A binder to this site on bacterial endonuclease IV, a DNA repair enzyme, has to recognize an extended stretch of chain near the N-terminus. That means satisfying backbone hydrogen-bonding groups while fitting side chains to a mixed surface of nonpolar and charged residues. All structures and binding effects described here come from computation, not measurement.

Target sequence: MLLGSHVSMSGKKMLEGSAIEAHEYGETTFMIYTGAPQNTRRKSIEDLNITKGHEVMEKYGLSNIVVHAPYIINIANTTKPETFNLGVDFLQQEIERTQAIGAKDIVLHPGAHVGAGVDAGINKIIEGLNEVLTNDNNVRIALETMAGKGTEIGSLV

Starting minibinder, 64 residues: GIRPSVAYDDNGDLLTIEPDLELKNYKDPDPNIEYYKVLDKNGKLVAVAEFDEKTKKLKITEIK

Backbone model:
């Protein structure tokens, strides 16, 4: 059984720093944002310092990484197509970063249905996930609720 | 944060972590420790986790 927390991924060290921080807490896995959690600005994959991050993980017996999508993404929005389309586009890119990092799991708050009702919001989330999953990814998408409980949605690609 | 937020079982499946606010299974809980429940996909308790505020360390204990 593995246990971890949310660690930082920033500066020049990126994933290396994340793995060091997880080790300092006595953890065996960890969760990250791939950049600042309040925006969608991300470094290119070659700047994530993945090789050094993996070396630290192997040294200290860390395994499995979870990526958390930034919480400003809203794929439940039925009233603003631009917000939905930007969310889908970012989530596709975030899955590419997740795969490059060697993580198989991404956690997503799907967003608020913005007054359109729960059923309409759920249908919009399904539409967005279908667009993301059909782009040939093998990352599991876990939906997180307000109570902090995750729902796993796997992709069999 | 250093609070527990991610757990995996031995099969590589994600588990749910939530704070244990009721502490029913603890006779004399330590005020310096935050207690957590670790649940499987069916809501079954499979482990407990602890965050020690003094040491800043996480600990997990499997329920067998």
């Amino acid at each position: 059984m593995l246990l971890g927390s949310h660690v930082s991924m920033s500066g020049k060290k990126m994933l290396e720093g994340s793995a060091i921080e997880a080790h300092e807490y006595g953890e065996t896995t960890f969760m990250i944002y791939t950049g600042a959690p309040q925006n969608t600005r991300r470094k290119s994959i070659e700047d994530l310092n993945i090789t050094k991050g993996h070396e630290v993980m192997e040294k200290y017996g860390l395994s499995n990484i979870v990526v958390h999508a930034p919480y400003i993404i809203n794929i439940a929005n039925t009233t603003k197509p631009e917000t939905f389309n930007l969310g889908v586009d970012f989530l596709q890119q975030e899955i590419e970063r997740t795969q490059a990092i060697g993580a198989k799991d991404i956690v997503l708050h799907p967003g608020a249905h913005v007054g359109a009702g729960v059923d309409a919001g759920i249908n919009k989330i399904i539409e967005g996930l279908n667009e993301v999953l059909t782009n040939d990814n093998n990352v599991r998408i876990a939906l997180e609720t307000m109570a902090g409980k995750g729902t796993e949605i796997g992709s069999l690609v | 944060g250093i609070r527990p937020s991610v757990a995996y079982d031995d099969n590589g499946d994600l588990l749910t972590i939530e704070p244990d606010l009721e502490l029913k299974n603890y006779k004399d809980p330590d005020p310096n420790i935050e207690y957590y429940k670790v649940l499987d996909k069916n809501g079954k308790l499979v482990a407990v986790a602890e965050f020690d505020e003094k040491t800043k360390k996480l600990k997990i204990t499997e329920i067998k």

The binder's first strand pairs with the target's, V6 bonding to target G4 and Y8 to target L2, while its fifth strand helps cover target M1 and L3. Mutations always refer to the binder. Each variant is built on and compared with the reference, the best design so far.

## Variant 1: L15A/K57F

L15A/K57F is expected to be a weaker binder than the starting design. Alanine in loop position 15 loses leucine's contact with target M1. In the fifth strand, phenylalanine lies against target Y25 and G26 but gives up lysine's hydrogen bond to the backbone of target E24. The new aromatic contact apparently does not repay these losses.

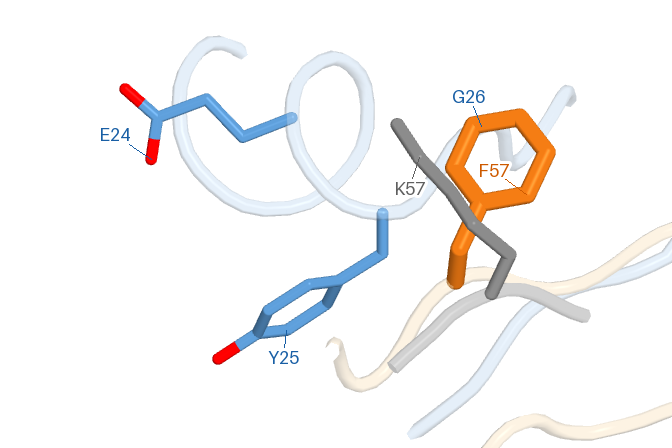
K57F beside target E24, Y25 and G26, with the old side chain gray, the new one orange and target residues blue. The close-ups each come from a single predicted structure, whose polar contacts are dashed; the description keeps to bonds found in a majority of the models.

## Variant 2: V6L/A7I

V6L/A7I is predicted to be very harmful. In the reference, V6 nestles among target G4, T29, F30, M31 and V66, while A7 only grazes target L2 and L3. Enlarging both may crowd the paired strands, but the variant has no reliably modelled binding position, so this remains conjecture.

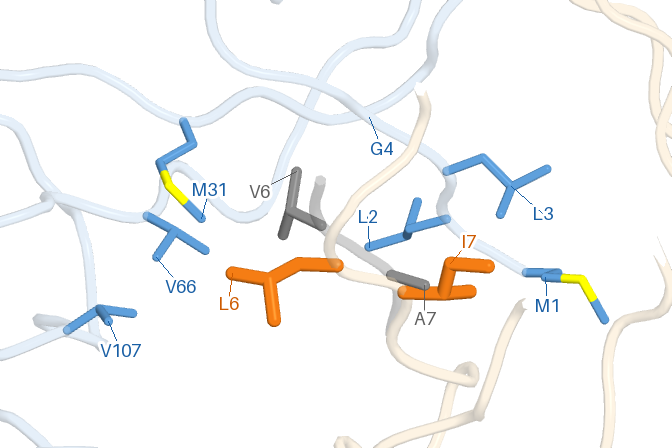
V6L and A7I with target M1 to G4, M31, V66 and V107.

## Variant 3: E18Y/K59I

E18Y/K59I is expected to hurt. E18, in the second strand, has no lasting target contact, and K59, in the fifth, only brushes target L3. The variant's placement is uncertain, and the old contacts do not explain the loss.

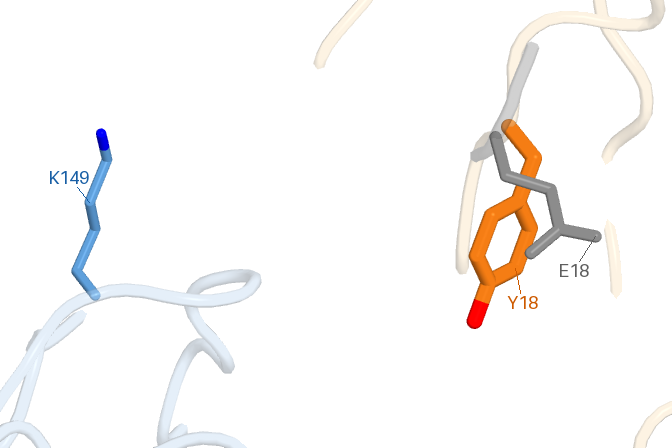
E18Y near target K149.

## Variant 4: I2P/R3H

I2P/R3H is expected to be a stronger binder and becomes the reference. In the N-terminal loop, proline keeps isoleucine's contact with target Y25, and histidine, like arginine, makes only glancing contact near target G4 and S5. So little changes that the contacts leave the gain unexplained. Proline may help by restricting the loop's motion, though its effect is not separated from histidine's.

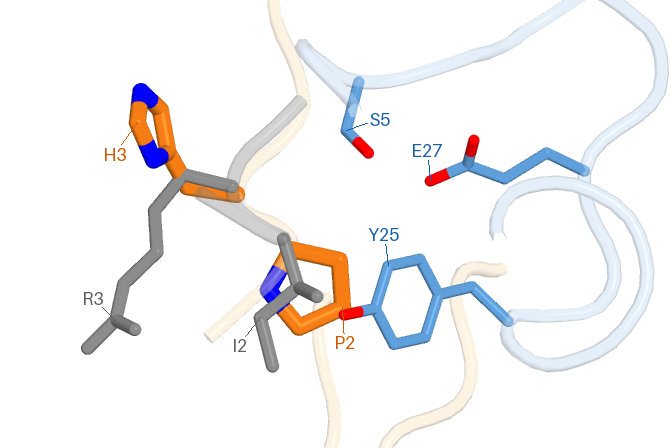
I2P and R3H with target S5, Y25 and E27.

## Variant 5: Y8I/L58H

Y8I/L58H is predicted to be helpful, and both mutations are carried forward. Isoleucine retains the backbone pairing with target L2 and contacts with target L2, T29 and N64, but gives up tyrosine's contact with target V66 and hydrogen bond to target D105. Histidine at 58 stays against target L3 and E27 while leaving target G4. Elsewhere, binder G1 gains hydrogen bonds to target S5 and H6, and binder L14 reaches target V66. Isoleucine's preference for strand geometry may contribute; the tyrosine hydrogen bond is evidently dispensable in this combination.

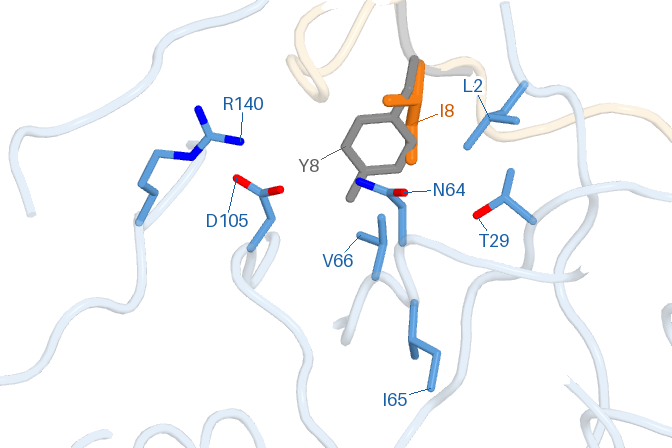
Y8I with target L2, T29, N64, V66, D105 and R140.

## Variant 6: P2L/A7I

P2L/A7I is expected to be a much weaker binder. Leucine still meets target Y25, and isoleucine at 7 now presses against target M1 and L3, so the loss comes despite added contact. A7I also appears in variant 2, which suggests that bulk here disturbs the strand pairing, but removing proline may matter too.

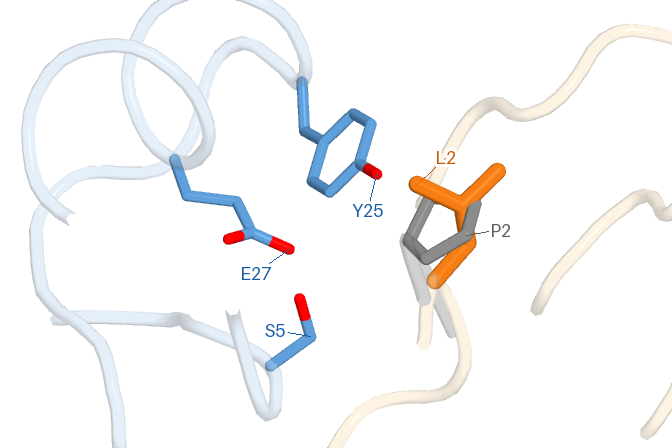
P2L with target S5, Y25 and E27.

## Variant 7: D13N/L23R

D13N/L23R is predicted to be harmless but no improvement, so the reference stays. In loop position 13, asparagine replaces the salt bridge to target R140 with a hydrogen bond. Neither residue at loop position 23 holds a target contact. A neutral acceptor seems an adequate partner for the target arginine.

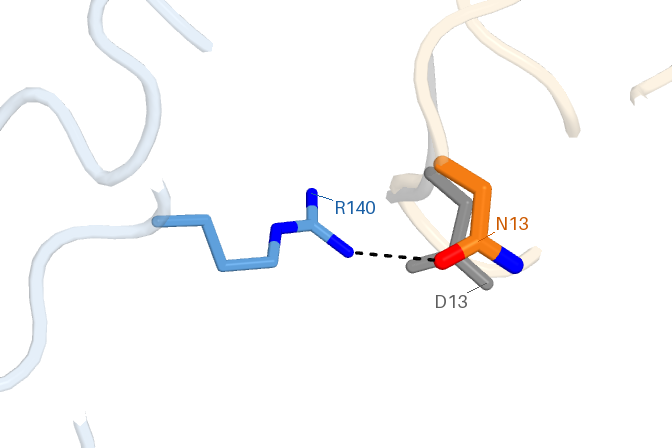
D13N facing target R140.

## Variant 8: P4N/L14Y

P4N/L14Y is expected to hurt badly. Asparagine at 4 adds a backbone hydrogen bond with target H6, where proline only skimmed target L3 and G4. Tyrosine at 14 keeps leucine's contacts with target V66 and D105, hydrogen-bonds to the latter and reaches target I153. However, binder G1 loses its hydrogen bonds and binder P2 leaves target Y25. A rearranged N-terminal loop, or an oversized ring at 14, may outweigh the new bonds.

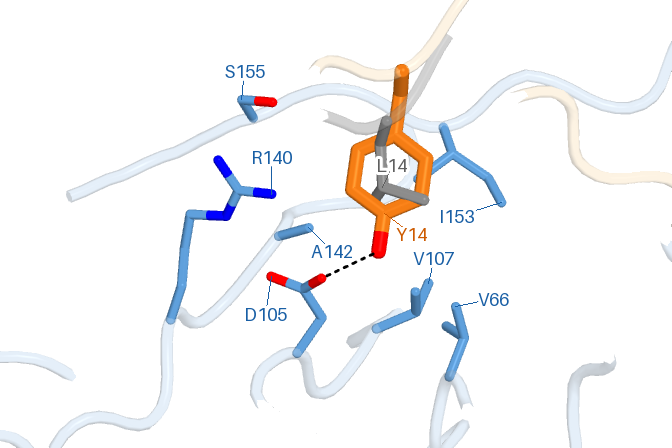
L14Y with target V66, D105, R140, A142 and I153.

## Variant 9: V6N/L39Y

For V6N/L39Y, the prediction is a weaker binder. Asparagine preserves the pairing with target G4 and adds a hydrogen bond to the backbone of target S5, but loses target V66. Position 39, in the third strand, stays clear of the target. Placing an amide beside target F30 and M31 probably costs more in shed water than the extra bond returns.

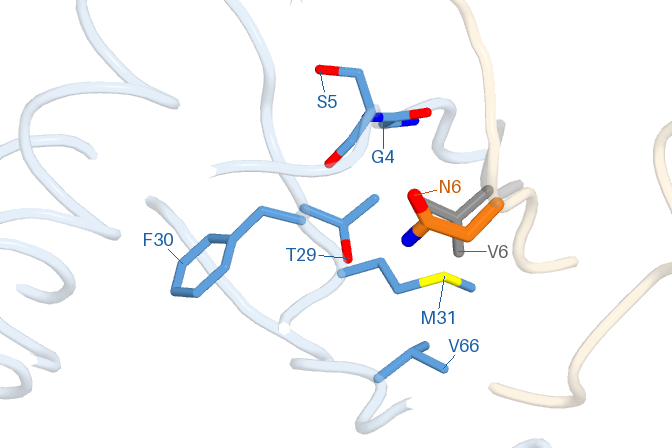
V6N with target G4, S5, T29, F30, M31 and V66.

## Variant 10: V6I/E62R

V6I/E62R is predicted to be harmful. Isoleucine keeps the backbone pairing but exchanges contact with target F30 for target T29. Arginine at 62, in the fifth strand, lies against target M1 as glutamate did. One extra methylene may spoil the fit at 6, although the charge reversal could also be responsible.

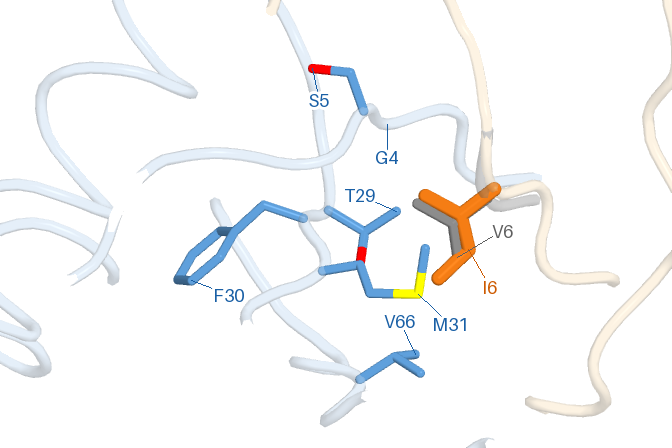
V6I with target G4, T29, F30, M31 and V66.

## Variant 11: E18R/E62Y

E18R/E62Y is expected to leave binding essentially unchanged and is not adopted. Arginine at 18 loses a faint contact with target G150. Tyrosine at 62 remains against target M1 and adds a hydrogen bond to its backbone, while binder V38 also closes on that methionine. Bonds at a chain terminus may be worth little because water competes for them.

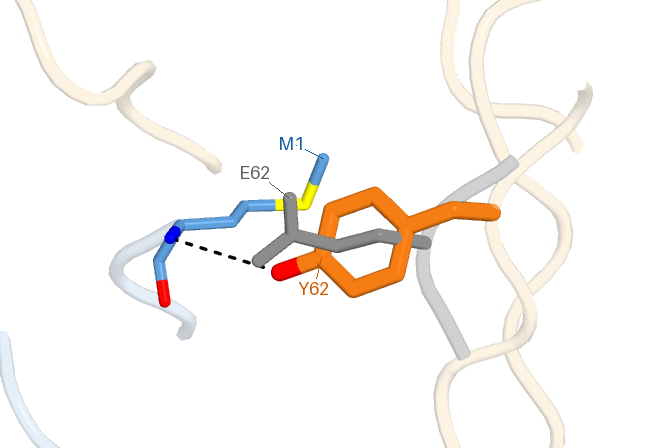
E62Y beside target M1.

## Variant 12: S5N/H58V

S5N/H58V is expected to be a much stronger binder and becomes the reference. Asparagine keeps serine's hydrogen bonds to the backbone of target G4 and H6 and adds contact with target S5. Valine at 58 still meets target L3 and E27, and its backbone now bonds to that of target Y25. Binder K57 also settles against target Y25, while binder L14 leaves target V66. A compact, strand-favoring valine plausibly seats the fifth strand better, but the credit belongs to the pair.

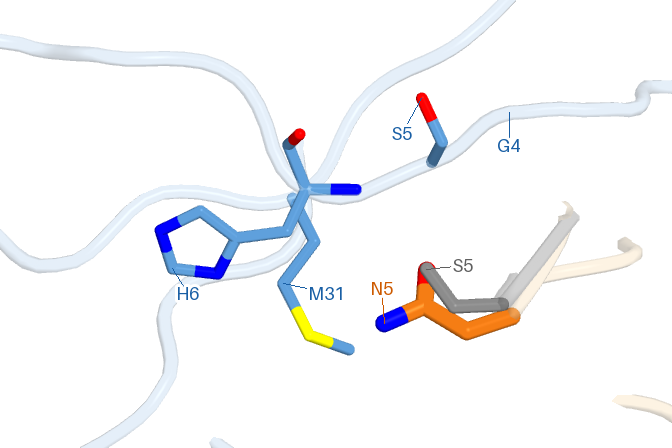
S5N with target G4, S5, H6 and M31.

## Variant 13: V6Y/I8M

V6Y/I8M is predicted to be strongly harmful. Both positions anchor the first strand, V6 at target G4 and I8 at target L2. The variant cannot be placed with confidence, so its contacts are unknown. Tyrosine is probably too large for valine's niche, and the strand also loses two β-branched residues.

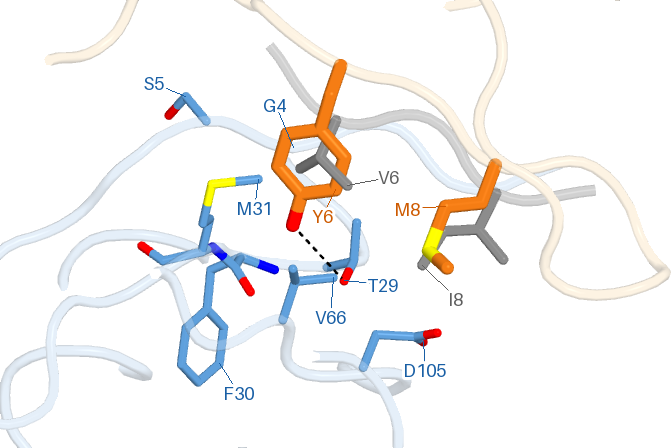
V6Y and I8M with target G4, T29, F30, M31, V66 and D105.

## Variant 14: L14F/V38E

L14F/V38E is expected to hurt greatly. Phenylalanine extends beyond target D105 to target V66 and A142, while glutamate at 38, in the third strand, only grazes target M1 and L3. Meanwhile binder V6 loses target F30 and V66, and binder I8 loses target T29. The ring may displace these anchors, consistent with the result for L14Y, though a charge near nonpolar side chains may also be costly.

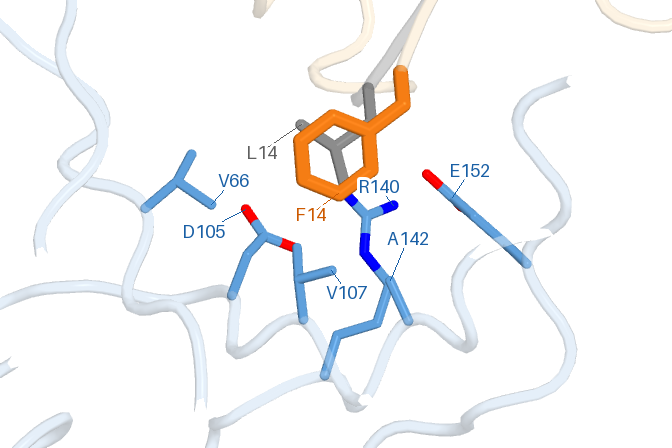
L14F with target V66, D105, V107, R140 and A142.

## Variant 15: D10L/A47R

A much weaker binder is expected from D10L/A47R. Leucine in loop position 10 cannot make aspartate's hydrogen bond to the backbone of target M1. Arginine at 47, in the fourth strand, touches that methionine as alanine did, and binder V38 replaces binder E62 against it. The lost bond and a bulky charge beside the methionine are both plausible causes.

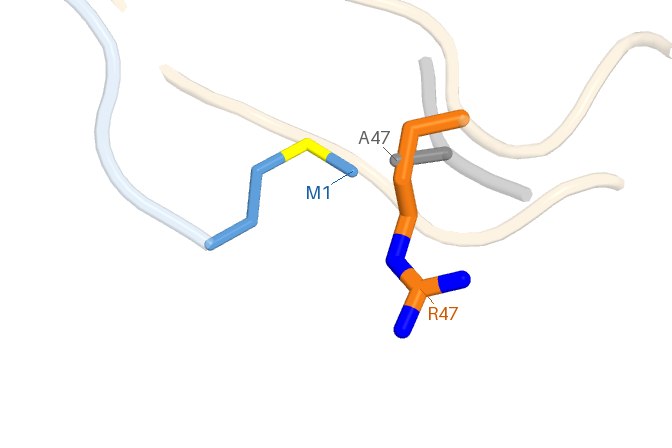
A47R beside target M1.

## Variant 16: P2I/I8K

P2I/I8K is expected to hurt. Restoring isoleucine at 2 loosens the contact with target Y25. Lysine at 8 keeps the backbone pairing and gains a salt bridge to target D105 and a hydrogen bond to the backbone of target N64. It also loses target T29 and brings its positive charge close to target R140, which may cancel the attraction.

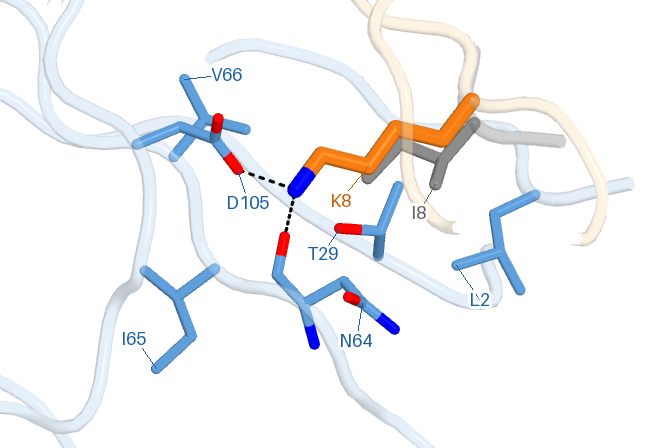
I8K with target L2, T29, N64, V66 and D105.

## What the target asks of a binder

The best design is variant 12, which carries I2P/R3H/S5N/Y8I/L58V relative to the start and is predicted to bind far more strongly, with a confidently modelled interface.

Final sequence: GPHPNVAIDDNGDLLTIEPDLELKNYKDPDPNIEYYKVLDKNGKLVAVAEFDEKTKKVKITEIK

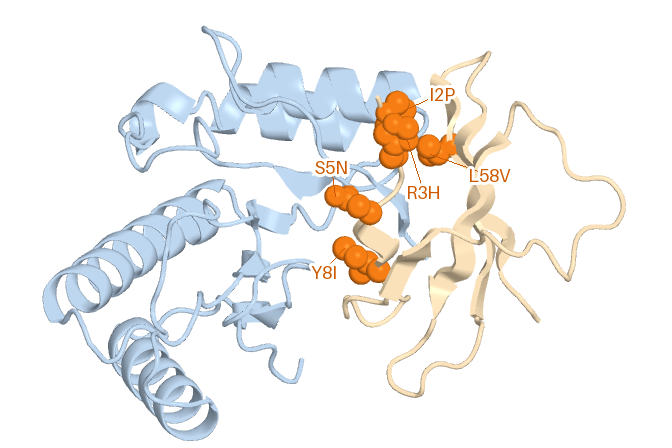
The final complex, with the target pale blue, the binder pale orange and side chains that differ from the start as orange spheres.

Because mutations came in pairs, preferences at single positions are inferences. The predictions favor a binder strand paired with target L2 and G4, carrying asparagine at 5, valine at 6, a small residue at 7 and isoleucine at 8. Valine appears especially well matched to the niche formed by target F30, M31 and V66, since every variant replacing it fares worse.

Around this strand, they favor proline at 2 against target Y25, and K57 and V58 bonding to the backbone of target E24 and Y25. Binder L15, A47, A49 and I60 supply nonpolar cover for target M1 and L3. Binder D10 bonds to the backbone of target M1, and position 13 offers an acceptor, charged or neutral, to target R140.

The predictions disfavor extra bulk at 6 and 7, aromatic rings at 14, positive charge at 8, and new charges at 38 or 47 beside target M1. Here, added contacts seem to help only when the backbone pairing and its nonpolar anchors stay in place.